# Shaping a minibinder for a cyclic nucleotide-binding domain

The target is a cyclic nucleotide-binding domain-containing protein from Bdellovibrionales. Its site combines largely hydrophobic helices with neighboring strands and loops, and the binder has 90 residues in three helices. All structures and binding effects here are computed, not measured.

Target sequence: MGSITKESFKAGEFIFFEGDIESHFYIIESGEVLIFTKDAQGGKMEIARFKSGGTFGEFSLLDTGTRSASAQAITDTKAMKISGEGYELMLADLPLWASSMLRSFSLRLKNMNTTLKEIKTNLKK

Starting binder: MLEEKEKEMKEDIKIILIILMLFNFKFKNNLIKSKKEAEEIKKNLEKLQKKIEKYKKLAEIFGIKEEIEAIEKFIEEQKKKYDNLIKKLQ

Here is the predicted structure of the unmutated complex.
Amino acid sequence: MGSITKESFKAGEFIFFEGDIESHFYIIESGEVLIFTKDAQGGKMEIARFKSGGTFGEFSLLDTGTRSASAQAITDTKAMKISGEGYELMLADLPLWASSMLRSFSLRLKNMNTTLKEIKTNLKK
Amino acid sequence: MLEEKEKEMKEDIKIILIILMLFNFKFKNNLIKSKKEAEEIKKNLEKLQKKIEKYKKLAEIFGIKEEIEAIEKFIEEQKKKYDNLIKKLQ
């Protein structure tokens, strides 16, 4: 089953965009990825940067299926791509406390990112 | 800022949990084919252990000390499982 595949991205390549409906996430093996959202004026607002060992794209798997931010390779990047089916299989192998904690922390982080975006937008007035 | 430290801690914990989920899955499904791969995973488990250790005091402030302890215990269990796997893969 193709639950775990490897992908490569060139420096500057967009991996996914905010609003995309996708069911997979990534674990970075090498390189650097920028996670960003767009403000009301279309400018980039950086949420996070991840390097080797970092993960991104998992928020859409945990609640809505919709990307809450865009991801862009900053350098040449290699990553594992894990399908939504693969993610569910991996969650099922975890003890309940671990899967529950992962869901709780991911939701809290998503909400914190939304709050920070609202604060920054109001301060620019 | 305390809010920024909370976000950083929870981001790191989320990352740690995702990586542990992958290692748990690979072990349970016999996806580790070589001693080299198993040794690399154990090395990463040691890195995760050090990373989570630095949050013990901050976890008390945010009321998640038990969660940190559960993660530490899970990492140690995974390390033992991978130690045994390394011995088998000679």

Replacements are in the binder, and the residues they contact are the target's.

## Glu6Leu, Ile18Met

Problem: Glu6 pairs with target Arg108, while Ile18 touches Phe25, Ile27, Thr55, Glu58 and Leu102. How do leucine and methionine compare?

Solution: The variant comes out behind the starting design in the prediction. The binder shifts, the salt bridge disappears, and Met18 retains only Leu102. Either loss could matter.

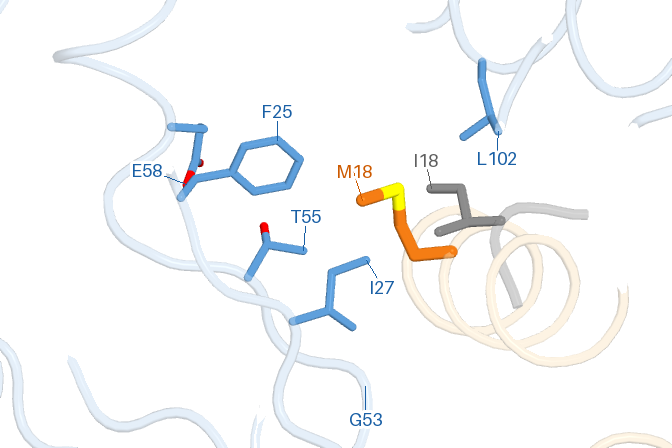
Ile18Met near target Phe25, Ile27 and Leu102, with old side chains gray, new ones orange and target residues blue. The close-ups each come from a single predicted structure, whose polar contacts are dashed; the text follows the consensus of the predictions, so the two can differ.

## Lys10Ile, Lys14Phe, Leu22Tyr, Ile64Met

Problem: Lys10 lies near target Arg108, Lys14 pairs with Glu58, Leu22 touches Ile27, Met80 and Met90, and Ile64 meets Phe105. What do these replacements do?

Solution: Predicted affinity is higher, and all four carry forward. Ile10 removes a likely repulsion, Phe14 nestles among target Leu61, Leu62, Leu102 and Leu109, and Tyr22 adds a hydrogen bond to Glu29. Met64 keeps Phe105. Together they probably cover the hydrophobic surface better.

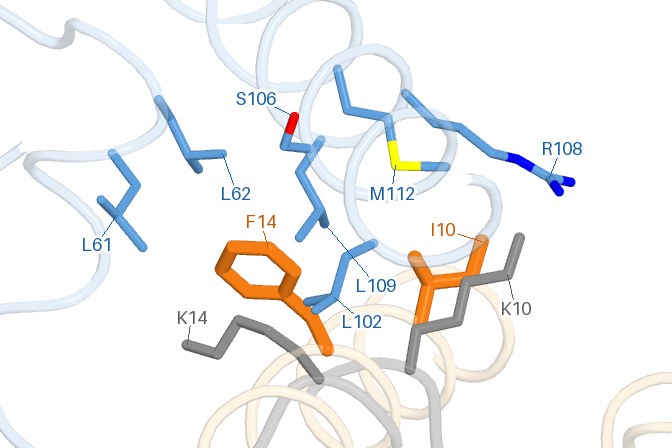
Lys14Phe and Lys10Ile near target Leu61, Leu62, Arg108 and Leu109.

## Glu11Asp, Phe14Arg, Met21Leu, Phe74Tyr

Problem: Glu11 touches target Phe59, Phe14 the leucine cluster, Met21 the Tyr87–Leu102 stretch, and Phe74 Leu94, Pro95 and Trp97. How does this combination fare?

Solution: It is predicted to impair binding greatly. Arg14 pairs with target Glu58 but leaves three leucines, probably a poor trade. The other replacements also shed contacts.

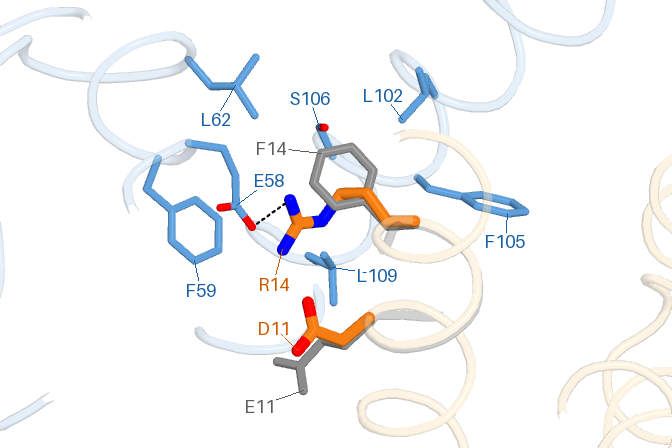
Phe14Arg and Glu11Asp near target Glu58, Phe59 and Leu109.

## Tyr22Gln, Ala70Leu

Problem: Tyr22 bonds to target Glu29 and touches Ile27, Met80 and Met90, while Ala70 meets Trp97. What happens with glutamine and leucine?

Solution: Predicted affinity is lower. Leu70 keeps Trp97, but Gln22 retains only Ile27, so lost packing against the methionines may be responsible.

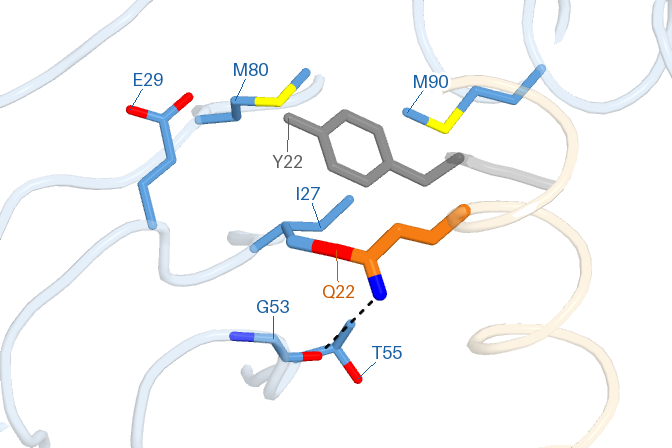
Tyr22Gln near target Ile27, Glu29, Met80 and Met90.

## Ile10Glu, Ile19Leu, Met21Leu, Met64Gln

Problem: Ile10 and Met64 share target Phe105, Ile19 grazes Gly53 and Thr55, and Met21 reaches Leu102. Where does this variant land?

Solution: It falls far behind in the prediction, although Glu10 pairs with target Arg108 and Leu19 packs closer. Gln64 slips from Phe105, and Leu21 loses Leu102. Polar groups around Phe105 may be costly.

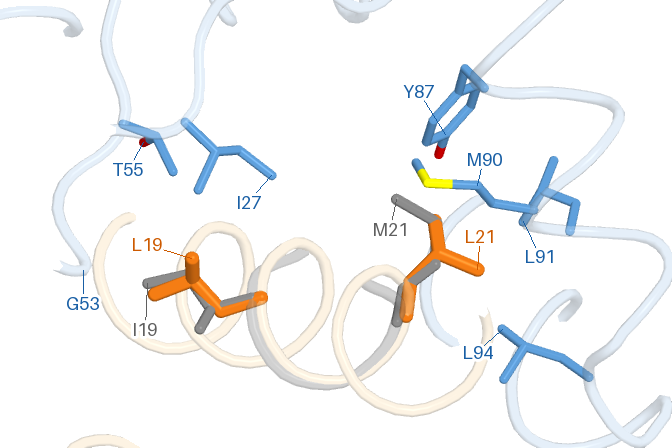
Met21Leu and Ile19Leu near target Gly53, Tyr87, Met90 and Leu94.

## Ile15Gln, Met21Tyr, Asn24Glu, Asn29Lys

Problem: Ile15 touches target Glu58, Met21 touches Tyr87 and Met90, and both asparagines hydrogen-bond to Asp93. What is the effect?

Solution: The set is predicted to impair binding. Gln15 bonds to target Glu58 and Tyr21 turns toward the Ala98 backbone, but both asparagine bonds vanish. The new bonds apparently do not compensate.

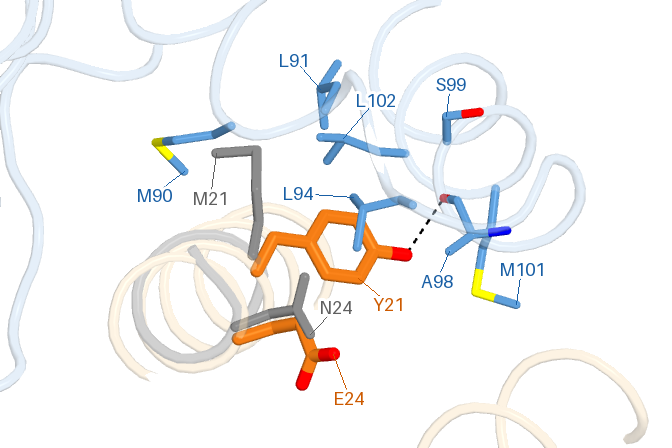
Met21Tyr and Asn24Glu near target Leu91, Leu94 and Ala98.

## Lys7Glu, Ile18Leu, Met21Phe, Lys26Tyr

Problem: Lys7 bonds to target Asn113, Ile18 touches Phe25 and Glu58, Met21 touches Met90, and Lys26 pairs with Glu29. Which way does the prediction move?

Solution: Predicted affinity is much lower. Leu18 gains neighbors, but both lysine interactions disappear and Phe21 turns toward target Ala98. Binder Asn24 also loses its contacts, suggesting that a ring at 21 disturbs this end.

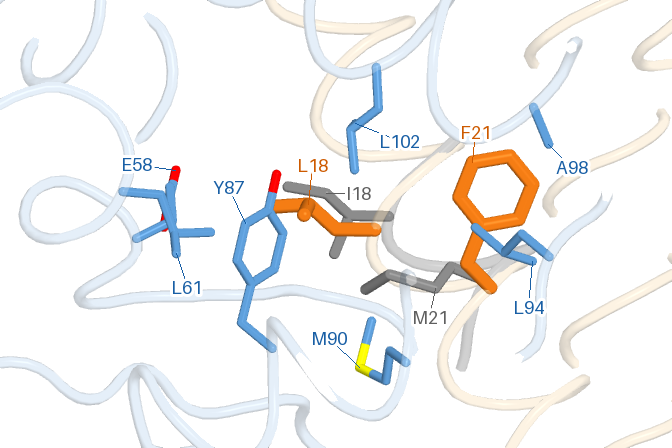
Ile18Leu and Met21Phe near target Leu61, Tyr87, Ala98 and Leu102.

## Phe14Lys, Ile18Lys, Tyr22Leu, Ala70Ile

Problem: Phe14 occupies the target's leucine cluster, Ile18 touches Phe25, Tyr22 bonds to Glu29, and Ala70 meets Trp97. What follows from replacing them?

Solution: The variant comes out far behind in the prediction. The binder shifts, with Lys14 bonding to target Ser106 and Lys18 pairing with Glu88. The cost of burying two charges plausibly drives the move.

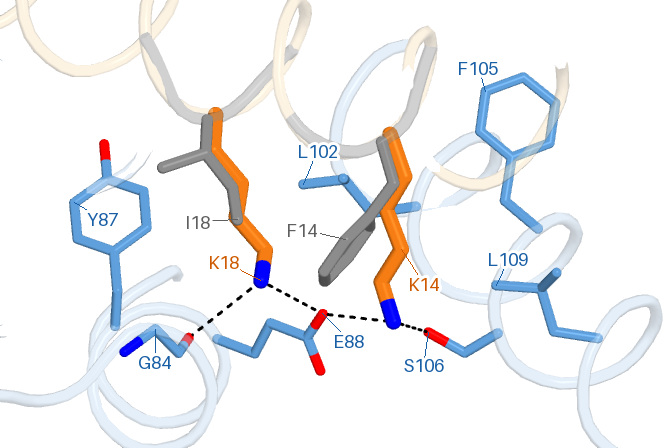
Phe14Lys and Ile18Lys near target Glu88 and Ser106, with the old binder laid onto the new pose.

## Phe25Tyr, Asn29Arg, Ala70Leu, Gln90Asn

Problem: Binder Phe25 touches target Ile4 and Met90, Asn29 bonds to Asp93, Ala70 meets Trp97, and Gln90 has no steady partner. Do the replacements matter?

Solution: Predicted affinity is essentially unchanged, so none is kept. Arg29 forms a salt bridge with target Asp93, while Tyr25 and Leu70 preserve their packing. Leu70's apparent harmlessness points to Gln22 in the earlier pair.

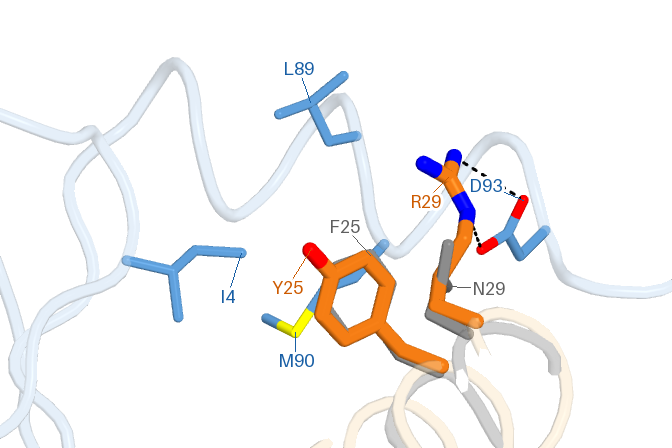
Phe25Tyr and Asn29Arg near target Ile4, Met90 and Asp93.

## Ile19Met, Lys28Asn

Problem: Ile19 skims target Gly53 and Thr55, and Lys28 bonds to the Asp93 backbone. What do methionine and asparagine bring?

Solution: The prediction stays level, and neither is kept. Met19 reaches target Ile27. Asn28 bonds to Asp93 as binder Asn29 lets go, perhaps an even exchange.

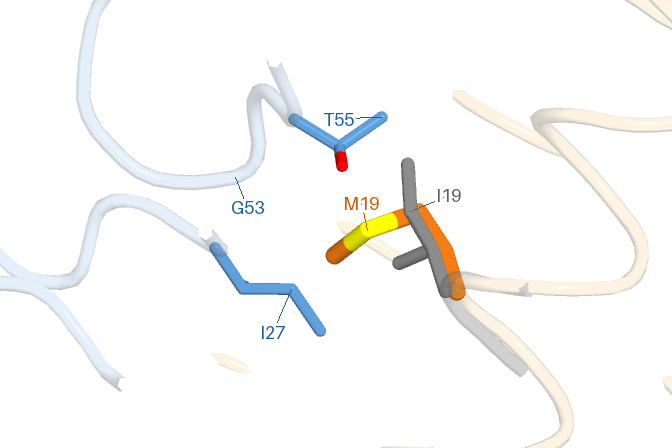
Ile19Met near target Ile27, Gly53 and Thr55.

## Ile19Val, Phe23Tyr, Phe25Tyr, Lys26Leu

Problem: Ile19 grazes target Gly53, Phe23 lacks a steady partner, binder Phe25 touches Ile4 and Met90, and Lys26 pairs with Glu29. How does the variant compare?

Solution: It roughly ties the best design so far in the prediction and is set aside. Val19 and Tyr23 brush target Gly53, Tyr25 keeps its partners, and Leu26 gives up the salt bridge.

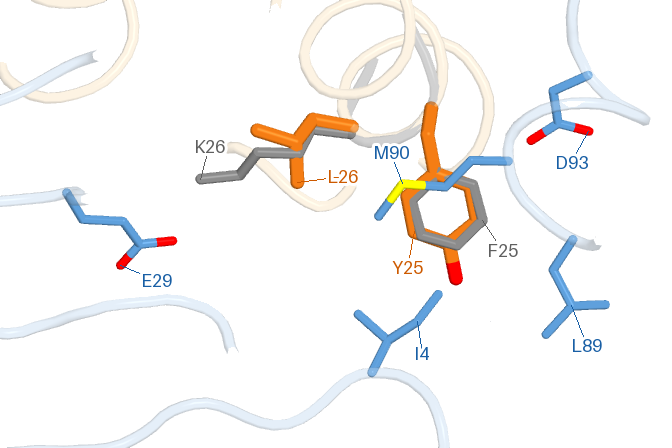
Phe25Tyr and Lys26Leu near target Ile4, Glu29 and Met90.

## Ile10Ser, Glu11Ile, Leu17Lys, Phe74Met

Problem: Ile10 and Leu17 flank target Phe105, Glu11 touches Phe59, and Phe74 rests on Trp97. What results?

Solution: Predicted affinity is far lower, and the binder cannot be placed reliably. Its new contacts are unknown, though serine and lysine probably suit the hydrophobic surface poorly.

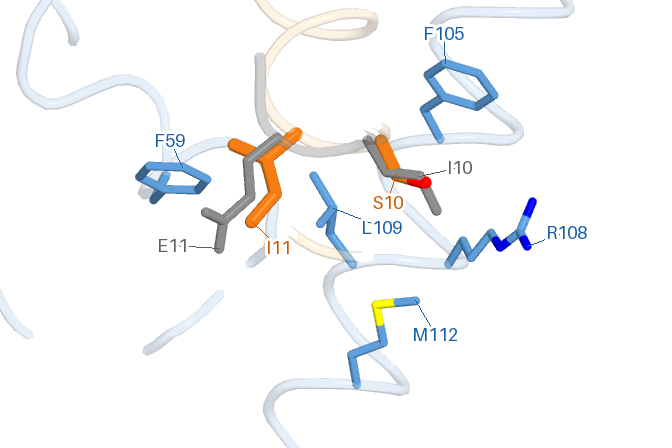
Ile10Ser and Glu11Ile near target Phe59, Phe105 and Leu109, with the variant laid onto the earlier design's pose.

## Ile13Glu, Phe14Met, Ile19Gln, Phe25Gln

Problem: Ile13 touches target Phe105, Phe14 the leucine cluster, Ile19 just reaches Gly53, and binder Phe25 meets Ile4 and Met90. How do these replacements perform?

Solution: Together they are predicted to impair binding severely. Gln19 bonds to the target's Gly53 backbone, but Met14 loses Leu102 and Leu109, Gln25 loses Ile4, and Glu13 puts charge against Phe105. Poorer hydrophobic coverage is the likely cause.

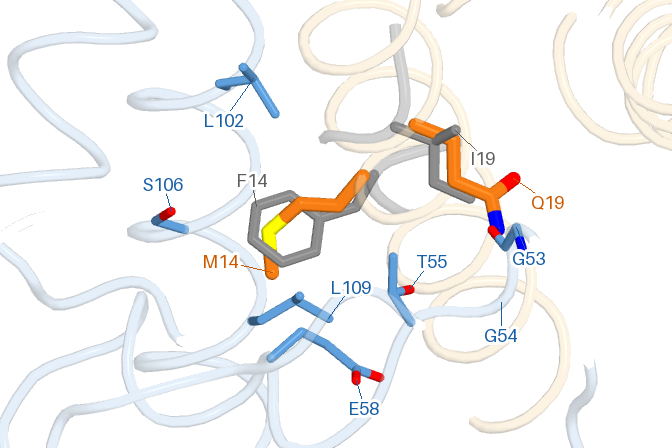
Phe14Met and Ile19Gln near target Gly53, Leu102 and Leu109.

## Ile19Val, Phe23Tyr

Problem: Ile19 lightly contacts target Gly53 and Thr55, and Phe23 has no steady partner. What does this pair do alone?

Solution: It is predicted to improve binding and carries forward. Both residues only brush the target, and binder Asn44 gains a bond to Ser52, so contacts explain little. Tyr25, Leu26 or both apparently offset this gain earlier.

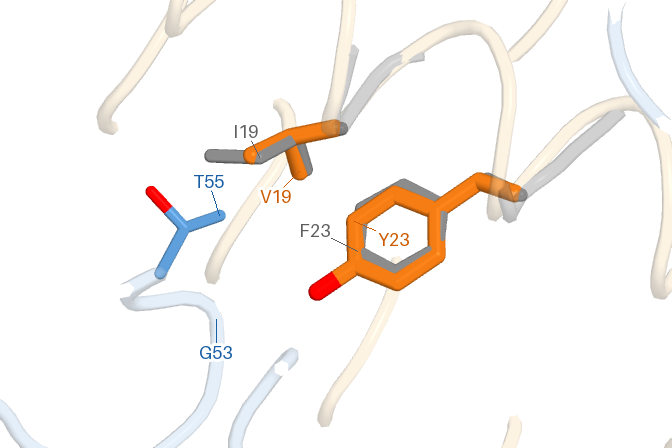
Ile19Val and Phe23Tyr near target Gly53 and Thr55.

## Glu6Val, Lys7Ile, Ile15Lys, Tyr22Asn

Problem: Glu6 pairs with target Arg108, Lys7 bonds to Asn113, Ile15 touches Glu58, and Tyr22 bonds to Glu29. What is the net effect?

Solution: Predicted affinity holds steady, and the variant is dropped. Three polar interactions go, possibly balanced by Lys15 pairing with target Glu58 and Ile7 reaching Ile119. Unlike Gln22, Asn22 keeps both methionines.

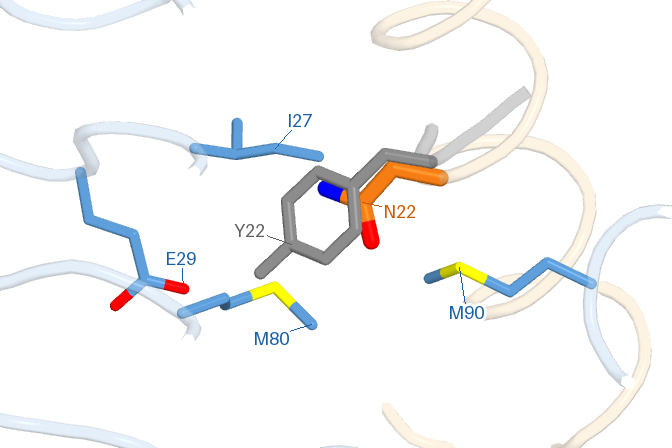
Tyr22Asn near target Ile27, Glu29, Met80 and Met90.

## Glu3Leu, Met21Ala, Ala70Met, Asp83Glu

Problem: Glu3 and Asp83 lack steady partners, Met21 touches five target residues, and Ala70 meets Trp97. How does this set fare?

Solution: It comes out ahead in the prediction and is kept. Leu3 adds packing against target Met112, Thr115 and Leu116, a plausible gain. Ala21 retains just Met90 and Leu94, so extensive contact there seems dispensable. Met70 stays on Trp97, and Glu83 remains unengaged.

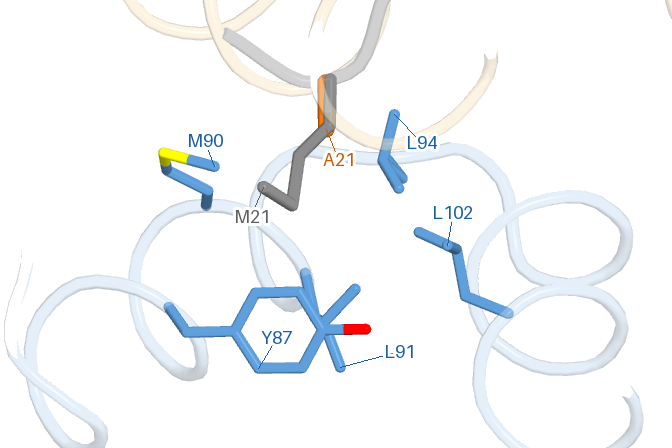
Met21Ala near target Tyr87, Met90 and Leu94.

## What this target wants from a binder

That last variant is the best overall, with a confidently modelled interface and much higher predicted affinity than the start.

Final binder: MLLEKEKEMIEDIFIILIVLAYYNFKFKNNLIKSKKEAEEIKKNLEKLQKKIEKYKKLAEIFGMKEEIEMIEKFIEEQKKKYENLIKKLQ

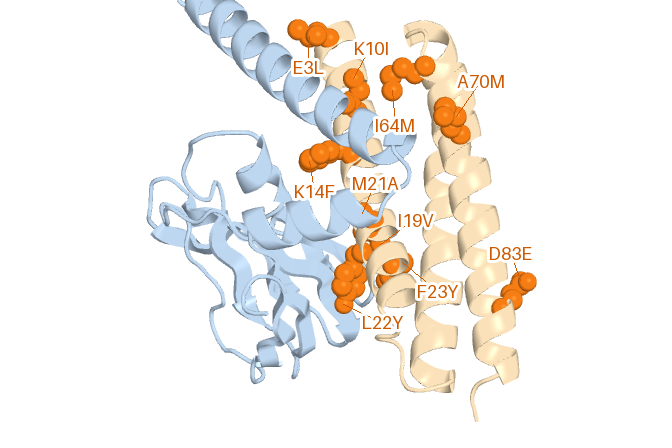
The final complex, with the target pale blue, the binder pale orange and side chains that differ from the start as orange spheres.

Because replacements came in groups, individual preferences are inferences. The predictions favor a hydrophobic stripe along the binder's first helix: Leu3 near target Met112, Ile10, Ile13 and Leu17 around Phe105, Phe14 in the leucine cluster, and Ile18 beside target Phe25. Binder position 22 does best when it covers Met80 and Met90, and position 25 with an aromatic ring. From the third helix, Met64 covers target Phe105, while Met70 and Phe74 meet Trp97.

At the edges, the predictions favor hydrogen-bond donors toward target Asp93 and Glu29, and Val19 together with Tyr23. At 21, alanine or methionine accompanies better results than leucine or a ring. Avoid polar or charged replacements in the stripe, even when they offer a salt bridge.